The chemical problem at this site on the DUF600 family protein from Herbaspirillum is its mixed surface. Aromatic and aliphatic side chains lie near polar loops and an acidic tail, and a binder must repay the cost of stripping water from whatever polar groups it covers.

Target sequence: MDSNFHIDNEKIYEEVFNILAELAVEPWDYLQVSGAILNKNLSEVMTIQGSSEGRIEDIPIGWKIFDIQDLVIHLRKMFLESTGQRIWGFKFDFFKSGKFTAQFDYEKPINFDEEDDFIN

Starting design, a 69-residue helical minibinder: MDWAVFRSLSKVLTGEQIRELFYELAEAGSEEEAERVLARRLEGASPEHRERIKKMFPALMALVREVAQ

Predicted starting complex, target first:
């Protein structure tokens, strides 16, 4: 049984949370990050903080967006290696209670450019 | 944030190269310097990709400024 996959995933999620929590402004009830996962980069990234009353504000992620990108691209690699499935999108919700949920999109976006060969 | 420019860059640059480009553009002291920086980073790209990205220069600079603030 490959227990390192679960440990490594949890470290990725924890690092993402730490980035968001450092930049978010209290009070918040949850933090969220979502985006599309391209071949080498993320796109359509949203980082928000919200309240149970429905208030939503952007987290000014700044340069940390590149750290988020590195973490999520690494997570995609781990999914491919362990399950054979490619993820094309993600949404992480971090609740003040300590609960965490992750949703993944396994469908290639309609607008994905098949000419998107990466620089090797 | 306009992610279209980011997608176009990803066809010709790695994520590390895009991060380096953003740092260089944020430090550029003039629009002329920023254009020179971009042209240098795109030297390996096809003419079609270079022209597409150059047309997106205002959007690229807006994204760089948003990231840098």
């Amino acid at each position: 049984m490959d227990s390192n996959f679960h440990i490594d995933n949890e470290k990725i999620y924890e690092e993402v949370f730490n980035i968001l929590a450092e930049l978010a402004v209290e009070p918040w009830d949850y933090l969220q990050v979502s985006g599309a996962i391209l071949n080498k980069n993320l796109s359509e990234v949203m980082t928000i903080q919200g309240s149970s009353e429905g208030r939503i504000e952007d987290i000014p992620i700044g340069w940390k967006i590149f750290d988020i990108q590195d973490l999520v691209i690494h997570l995609r690699k781990m999914f491919l290696e362990s399950t054979g499935q490619r993820i094309w999108g993600f949404k992480f919700d971090f609740f003040k209670s300590g609960k965490f949920t992750a949703q993944f999109d396994y469908e290639k976006p309609i607008n994905f450019d098949e000419e998107d060969d990466f620089i090797n | 944030m306009d992610w279209a420019v980011f997608r176009s860059l990803s066809k010709v640059l790695t994520g590390e190269q895009i991060r380096e480009l953003f740092y260089e553009l944020a430090e550029a002291g003039s629009e002329e310097e920023a254009e020179r920086v971009l042209a240098r980073r795109l030297e390996g790209a096809s003419p079609e990709h270079r022209e597409r990205i150059k047309k997106m220069f205002p959007a690229l600079m807006a994204l760089v400024r948003e990231v840098a603030q």

All structures and binding effects here are computed estimates that only experiments could confirm. The starting design has no reliably modelled binding position. Each mutant is made from, and compared with, the best design so far, called the parent sequence.

## Mutant 1: position 10

Against the parent sequence, S10A wins on predicted affinity. The binder now settles into a defined position, with Ala10 in its first helix resting on the target's Asn41. Alanine favors a helix more than serine does and has no hydroxyl to bury, and either property could explain the gain. S10A is carried forward.

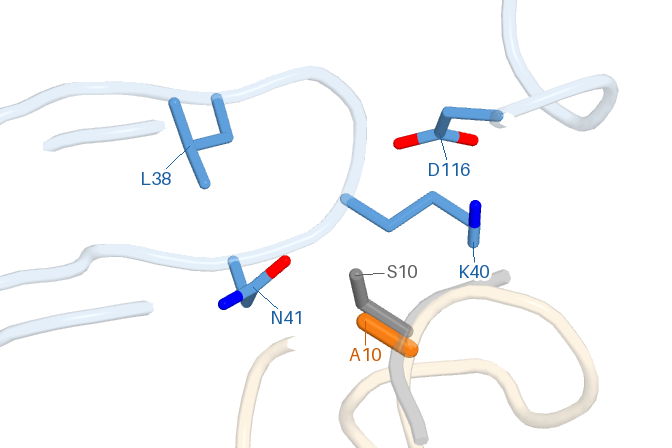
S10A near target Leu38, Lys40, Asn41 and Asp116, with the old side chain gray, the new one orange and target residues blue. Dashes in these pictures mark polar contacts in a single prediction; the text goes by what most predictions agree on, which may be fewer bonds.

## Mutant 2: positions 8, 18, 46 and 49

Swapping in S8R, I18M, S46R and H49R is predicted to make a much stronger binder. Ser46, in a binder loop, has no steady contact, whereas Arg46 forms salt bridges with target Glu115 and Asp117 and a backbone hydrogen bond to Asp117. In helix 4, His49 only grazes Glu115, while Arg49 packs and pairs with Asp117. Met18 lies on target Phe66 as isoleucine does, and position 8 stays clear of the target.

Elsewhere, binder Lys11, Leu13 and Gly15 gain backbone hydrogen bonds to target Asp117, Asn41 and Lys40, respectively, while Phe6 leaves target Phe66 and Arg7 leaves target Leu38. Matching the tail's negative charge is a plausible explanation, although no single replacement can take the credit. All four are kept.

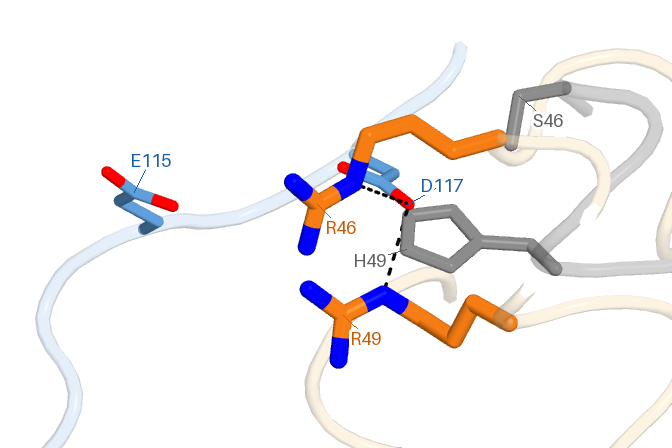
S46R and H49R beside target Glu115 and Asp117.

## Mutant 3: position 15

For G15V, the affinity prediction is a steep decline from the parent sequence. Gly15, at the start of binder helix 2, hydrogen-bonds backbone to backbone with target Lys40. With valine, no dependable binding position emerges, perhaps because its branched side chain prevents so close an approach. Glycine stays.

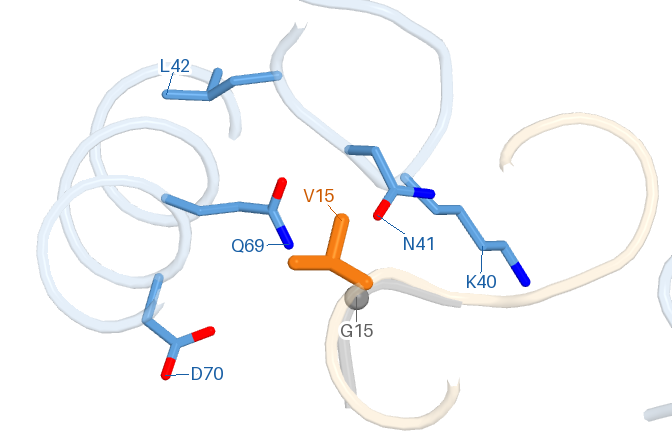
G15V laid onto the parent's pose, near target Lys40, Asn41, Leu42, Gln69 and Asp70.

## Mutant 4: position 68

The A68M mutant is modelled as a far worse binder than the parent sequence. Ala68, near the end of binder helix 4, packs against target Trp63, but with methionine the complex becomes uncertain. Methionine often suits an aromatic ring, so the likely trouble is lack of room. Alanine is retained.

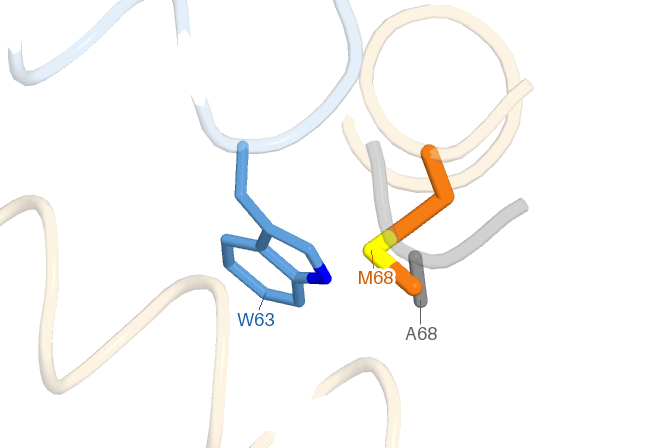
A68M beside target Trp63.

## Mutant 5: position 36

Against the parent sequence, R36E comes out ahead on predicted affinity. Neither arginine nor glutamate at this position in binder helix 3 touches the target steadily, so contacts do not explain the gain. An effect on the binder's own fold is possible. R36E joins the parent sequence.

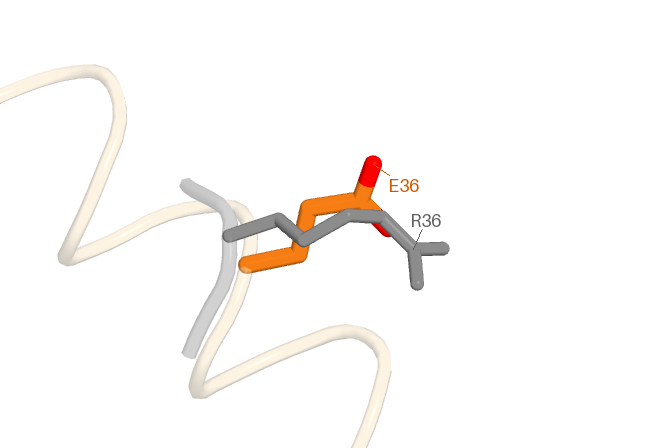
R36E, with no target residue close enough to be drawn.

## Mutant 6: positions 11, 19, 23 and 49

Introducing K11L, R19E, Y23E and R49H is expected to weaken binding greatly. In the parent sequence, binder Lys11 pairs with target Asp113 and Asp116, Arg19 with Asp70, and Arg49 with Asp117, while Tyr23 packs on Trp63. The mutant cannot be placed with confidence. Removing positive charges and adding negative ones probably suits this acidic surface poorly, but the individual effects cannot be separated. None is kept.

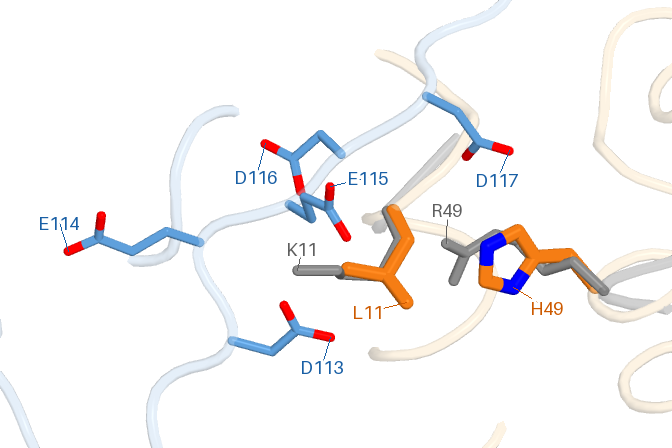
K11L and R49H laid onto the parent's pose, by target Asp113 through Asp117.

## Mutant 7: position 19

With R19Q, computed affinity falls far below that of the parent sequence. Arg19, in binder helix 2, lies on target Phe66 and forms a salt bridge with Asp70. Neutral glutamine keeps only the packing. Binder Arg46 and Arg49 also lose their salt bridges to target Asp117, and Lys11 its backbone bond to that residue. The Asp70 pairing may therefore help position the whole binder. Arginine stays.

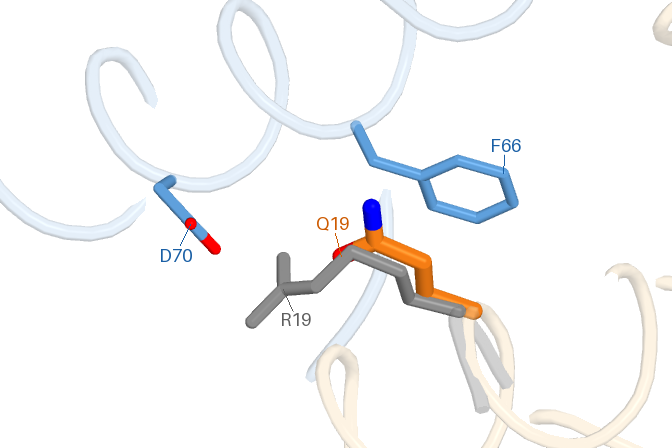
R19Q beside target Phe66 and Asp70.

## Mutant 8: position 11

The K11N mutant is predicted to bind the target much less well than the parent sequence. Lys11, in binder helix 1, packs and forms salt bridges with target Asp113 and Asp116, and hydrogen-bonds to the backbone of Asp113 and Glu115. Asparagine leaves no well-defined complex. It is polar, but presumably too short and lacking the charge to gather this stretch of the tail. Lysine is retained.

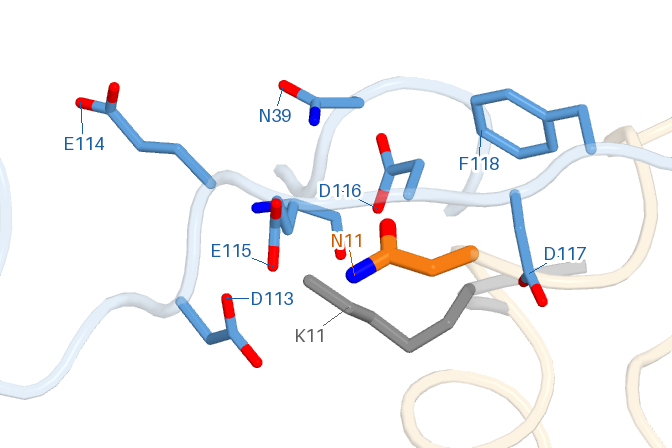
K11N laid onto the parent's pose, near target Asn39 and Asp113 through Phe118.

## Mutant 9: position 10

Against the parent sequence, A10L loses heavily on predicted affinity. The binder's Ala10 sits against target Asn41, and with leucine the model finds no convincing arrangement. Since alanine also outperforms serine, the position appears to need a side chain that is both small and nonpolar. Alanine stays.

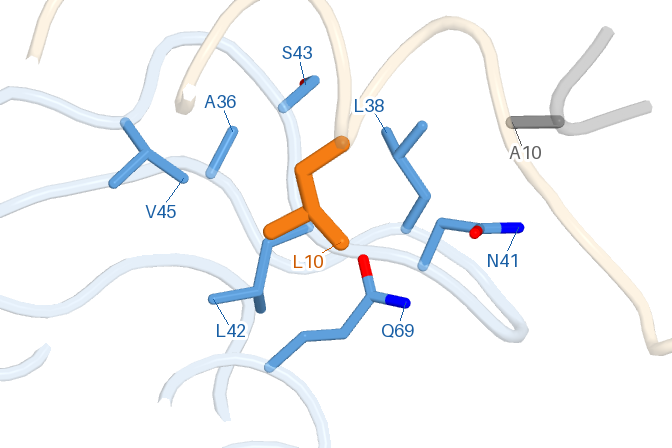
A10L laid onto the parent's pose, among target residues including Leu38, Asn41, Leu42 and Val45.

## Mutant 10: position 43

Swapping in E43Y is expected to leave the binder weaker. Glu43, in a binder loop, has no steady target contact, whereas tyrosine hydrogen-bonds to the backbone of target Phe118 and packs on Ile119. Binder Arg8 gains packing on target Asp116 and Phe118, and Met56 on Phe118.

However, binder Lys11 loses its packing and hydrogen bond with Asp113, along with its backbone bond to Asp117. The tail seems to shift toward new contacts at the expense of more valuable ones. The replacement is dropped.

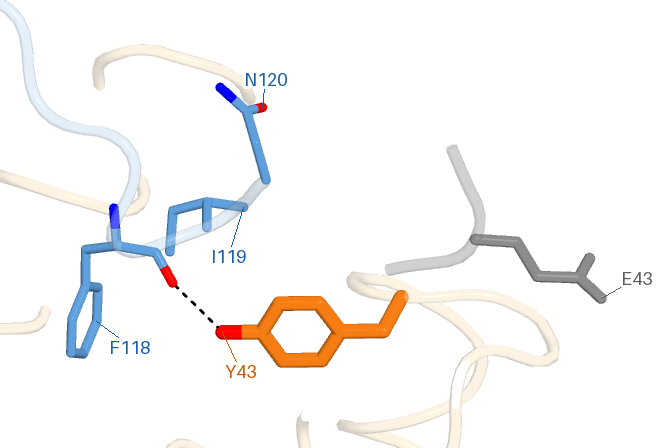
E43Y beside target Phe118, Ile119 and Asn120.

## Mutant 11: position 68

For A68R, the affinity estimate drops sharply from the parent sequence. The binder's compact alanine contact with target Trp63 gives way to an unresolved complex. Arginine can stack on tryptophan, yet it fares as methionine does, which suggests that size is the obstacle. Alanine remains.

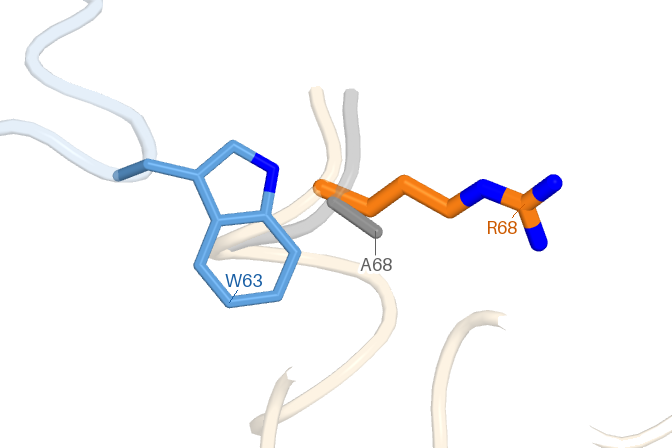
A68R beside target Trp63.

## Mutant 12: positions 6, 12, 18 and 19

The mutant carrying F6Y, V12R, M18L and R19L is computed to be a far worse binder than the parent sequence. Beforehand, binder Phe6 packs on target Asn41, Val12 packs and shares a backbone bond with Ile119, and Met18 and Arg19 lie on Phe66. Afterward, no binding position is trustworthy. Leucine cannot pair with target Asp70, and arginine may suit the nonpolar Ile119 poorly, but neither effect is isolated. All four are discarded.

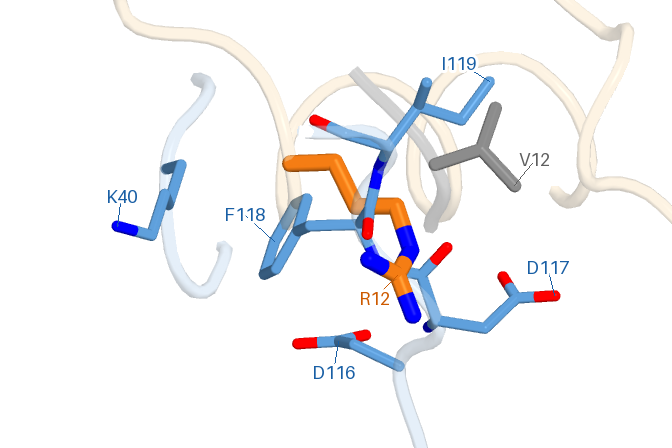
V12R laid onto the parent's pose, near target Lys40 and Asp116 through Ile119.

## Mutant 13: positions 3, 11, 15 and 49

Against the parent sequence, the combination of W3R, K11R, G15V and R49E loses badly on predicted affinity. It alters binder Trp3, which covers target Ser43, Glu44, Val45 and Ile65, as well as Lys11 and Arg49 at the acidic tail and Gly15 at target Lys40. The complex becomes ill-defined. Glu49 could repel target Asp117, but G15V alone is already very damaging, so this result does not show whether arginine can stand in for Lys11. The parent sequence is unchanged.

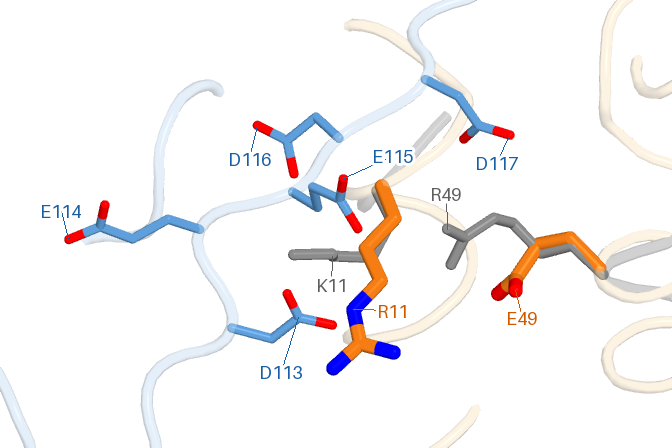
K11R and R49E laid onto the parent's pose, by target Asp113 through Asp117.

## Mutant 14: positions 3, 14, 46 and 67

Bringing in W3E, T14S, R46S and V67L is predicted to give a much weaker binder. In the parent sequence, binder Trp3 covers the patch around target Val45, Thr14 packs on Lys40, Arg46 pairs with Asp117, and Val67 touches Trp63. The mutant has no secure placement. Putting a carboxylate near target Glu44 and removing a salt bridge are plausible causes, though the blame cannot be divided. None is carried forward.

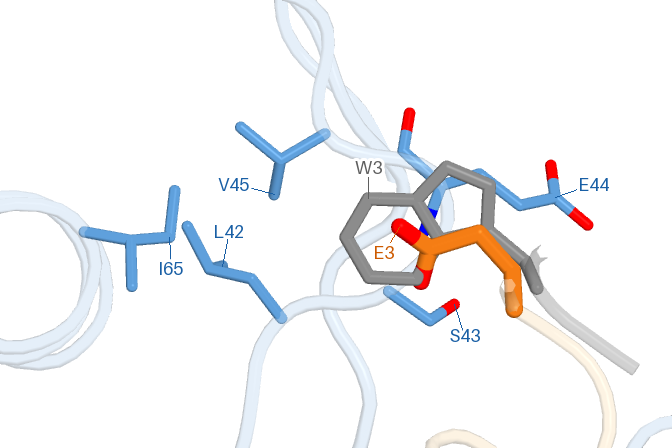
W3E beside target Leu42, Ser43, Glu44, Val45 and Ile65.

## Mutant 15: position 19

With R19Y, predicted affinity declines steeply from the parent sequence. The binder's tyrosine keeps arginine's packing on target Phe66 and also reaches Trp63, but gives up the salt bridge to Asp70. As with glutamine, the missing charge is the likely cause, and extra aromatic contact does not compensate. Arg19 is retained.

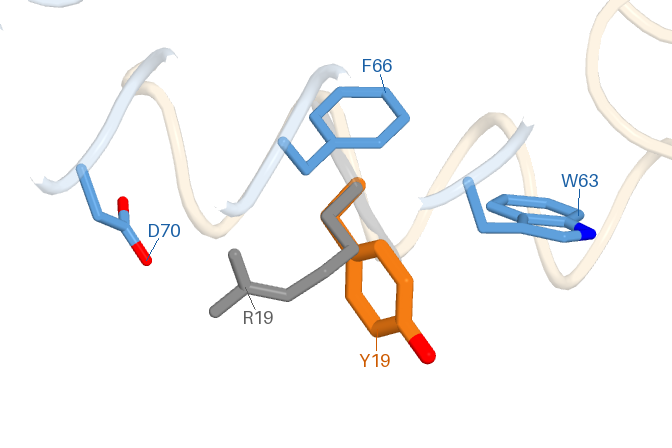
R19Y beside target Trp63, Phe66 and Asp70.

## Mutant 16: position 3

The W3H mutant is expected to bind far less well than the parent sequence. Trp3, in binder helix 1, spans target Ser43, Glu44, Val45 and Ile65, whereas histidine yields no reliable complex. Its smaller, more polar ring probably cannot cover the same patch. Tryptophan stays.

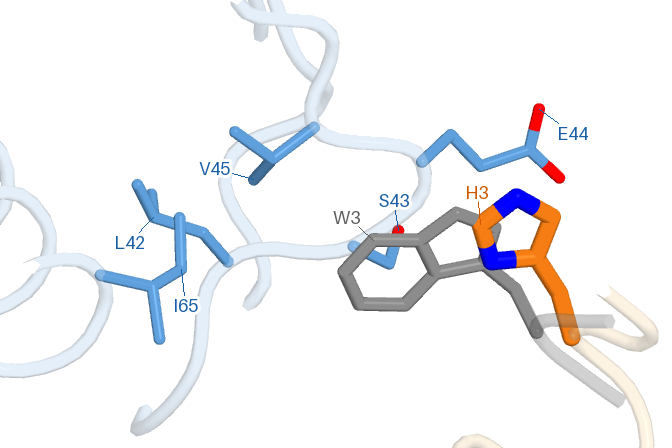
W3H beside target Leu42, Ser43, Glu44, Val45 and Ile65.

## What the predictions favor

The best design is mutant 5, which carries S8R, S10A, I18M, R36E, S46R and H49R. It has a confidently modelled interface and is predicted to bind far better than the start.

Final sequence: MDWAVFRRLAKVLTGEQMRELFYELAEAGSEEEAEEVLARRLEGARPERRERIKKMFPALMALVREVAQ

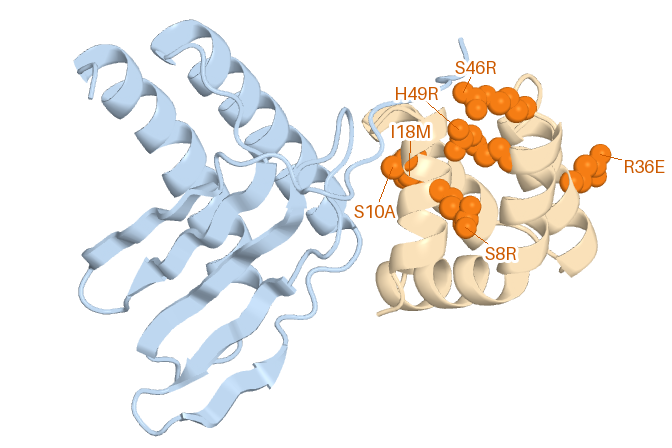
The whole final complex, with the target pale blue, the binder pale orange and side chains that differ from the start as orange spheres.

The predictions favor long, positive side chains facing the target's carboxylates: binder Lys11 at Asp113 and Asp116, Arg19 at Asp70, and Arg46 and Arg49 at Asp117. Single replacements support the first two, while the latter pair is tested only in combinations.

They also favor a large aromatic, Trp3, over target Val45 and Ile65. Binder Met18, Phe22, Tyr23, Ala26 and Val67 supply further packing across target Phe66 and Trp63, and Val12 and Ala45 meet target Ile119, although their separate contributions are unknown.

Close approaches appear to need small binder residues: Ala10 at target Asn41, Gly15 at Lys40 and Ala68 at Trp63. The changes to avoid are adding bulk at those positions, shrinking Trp3, neutralizing Lys11 or Arg19, and gaining new packing at the cost of Lys11's hold on the acidic tail.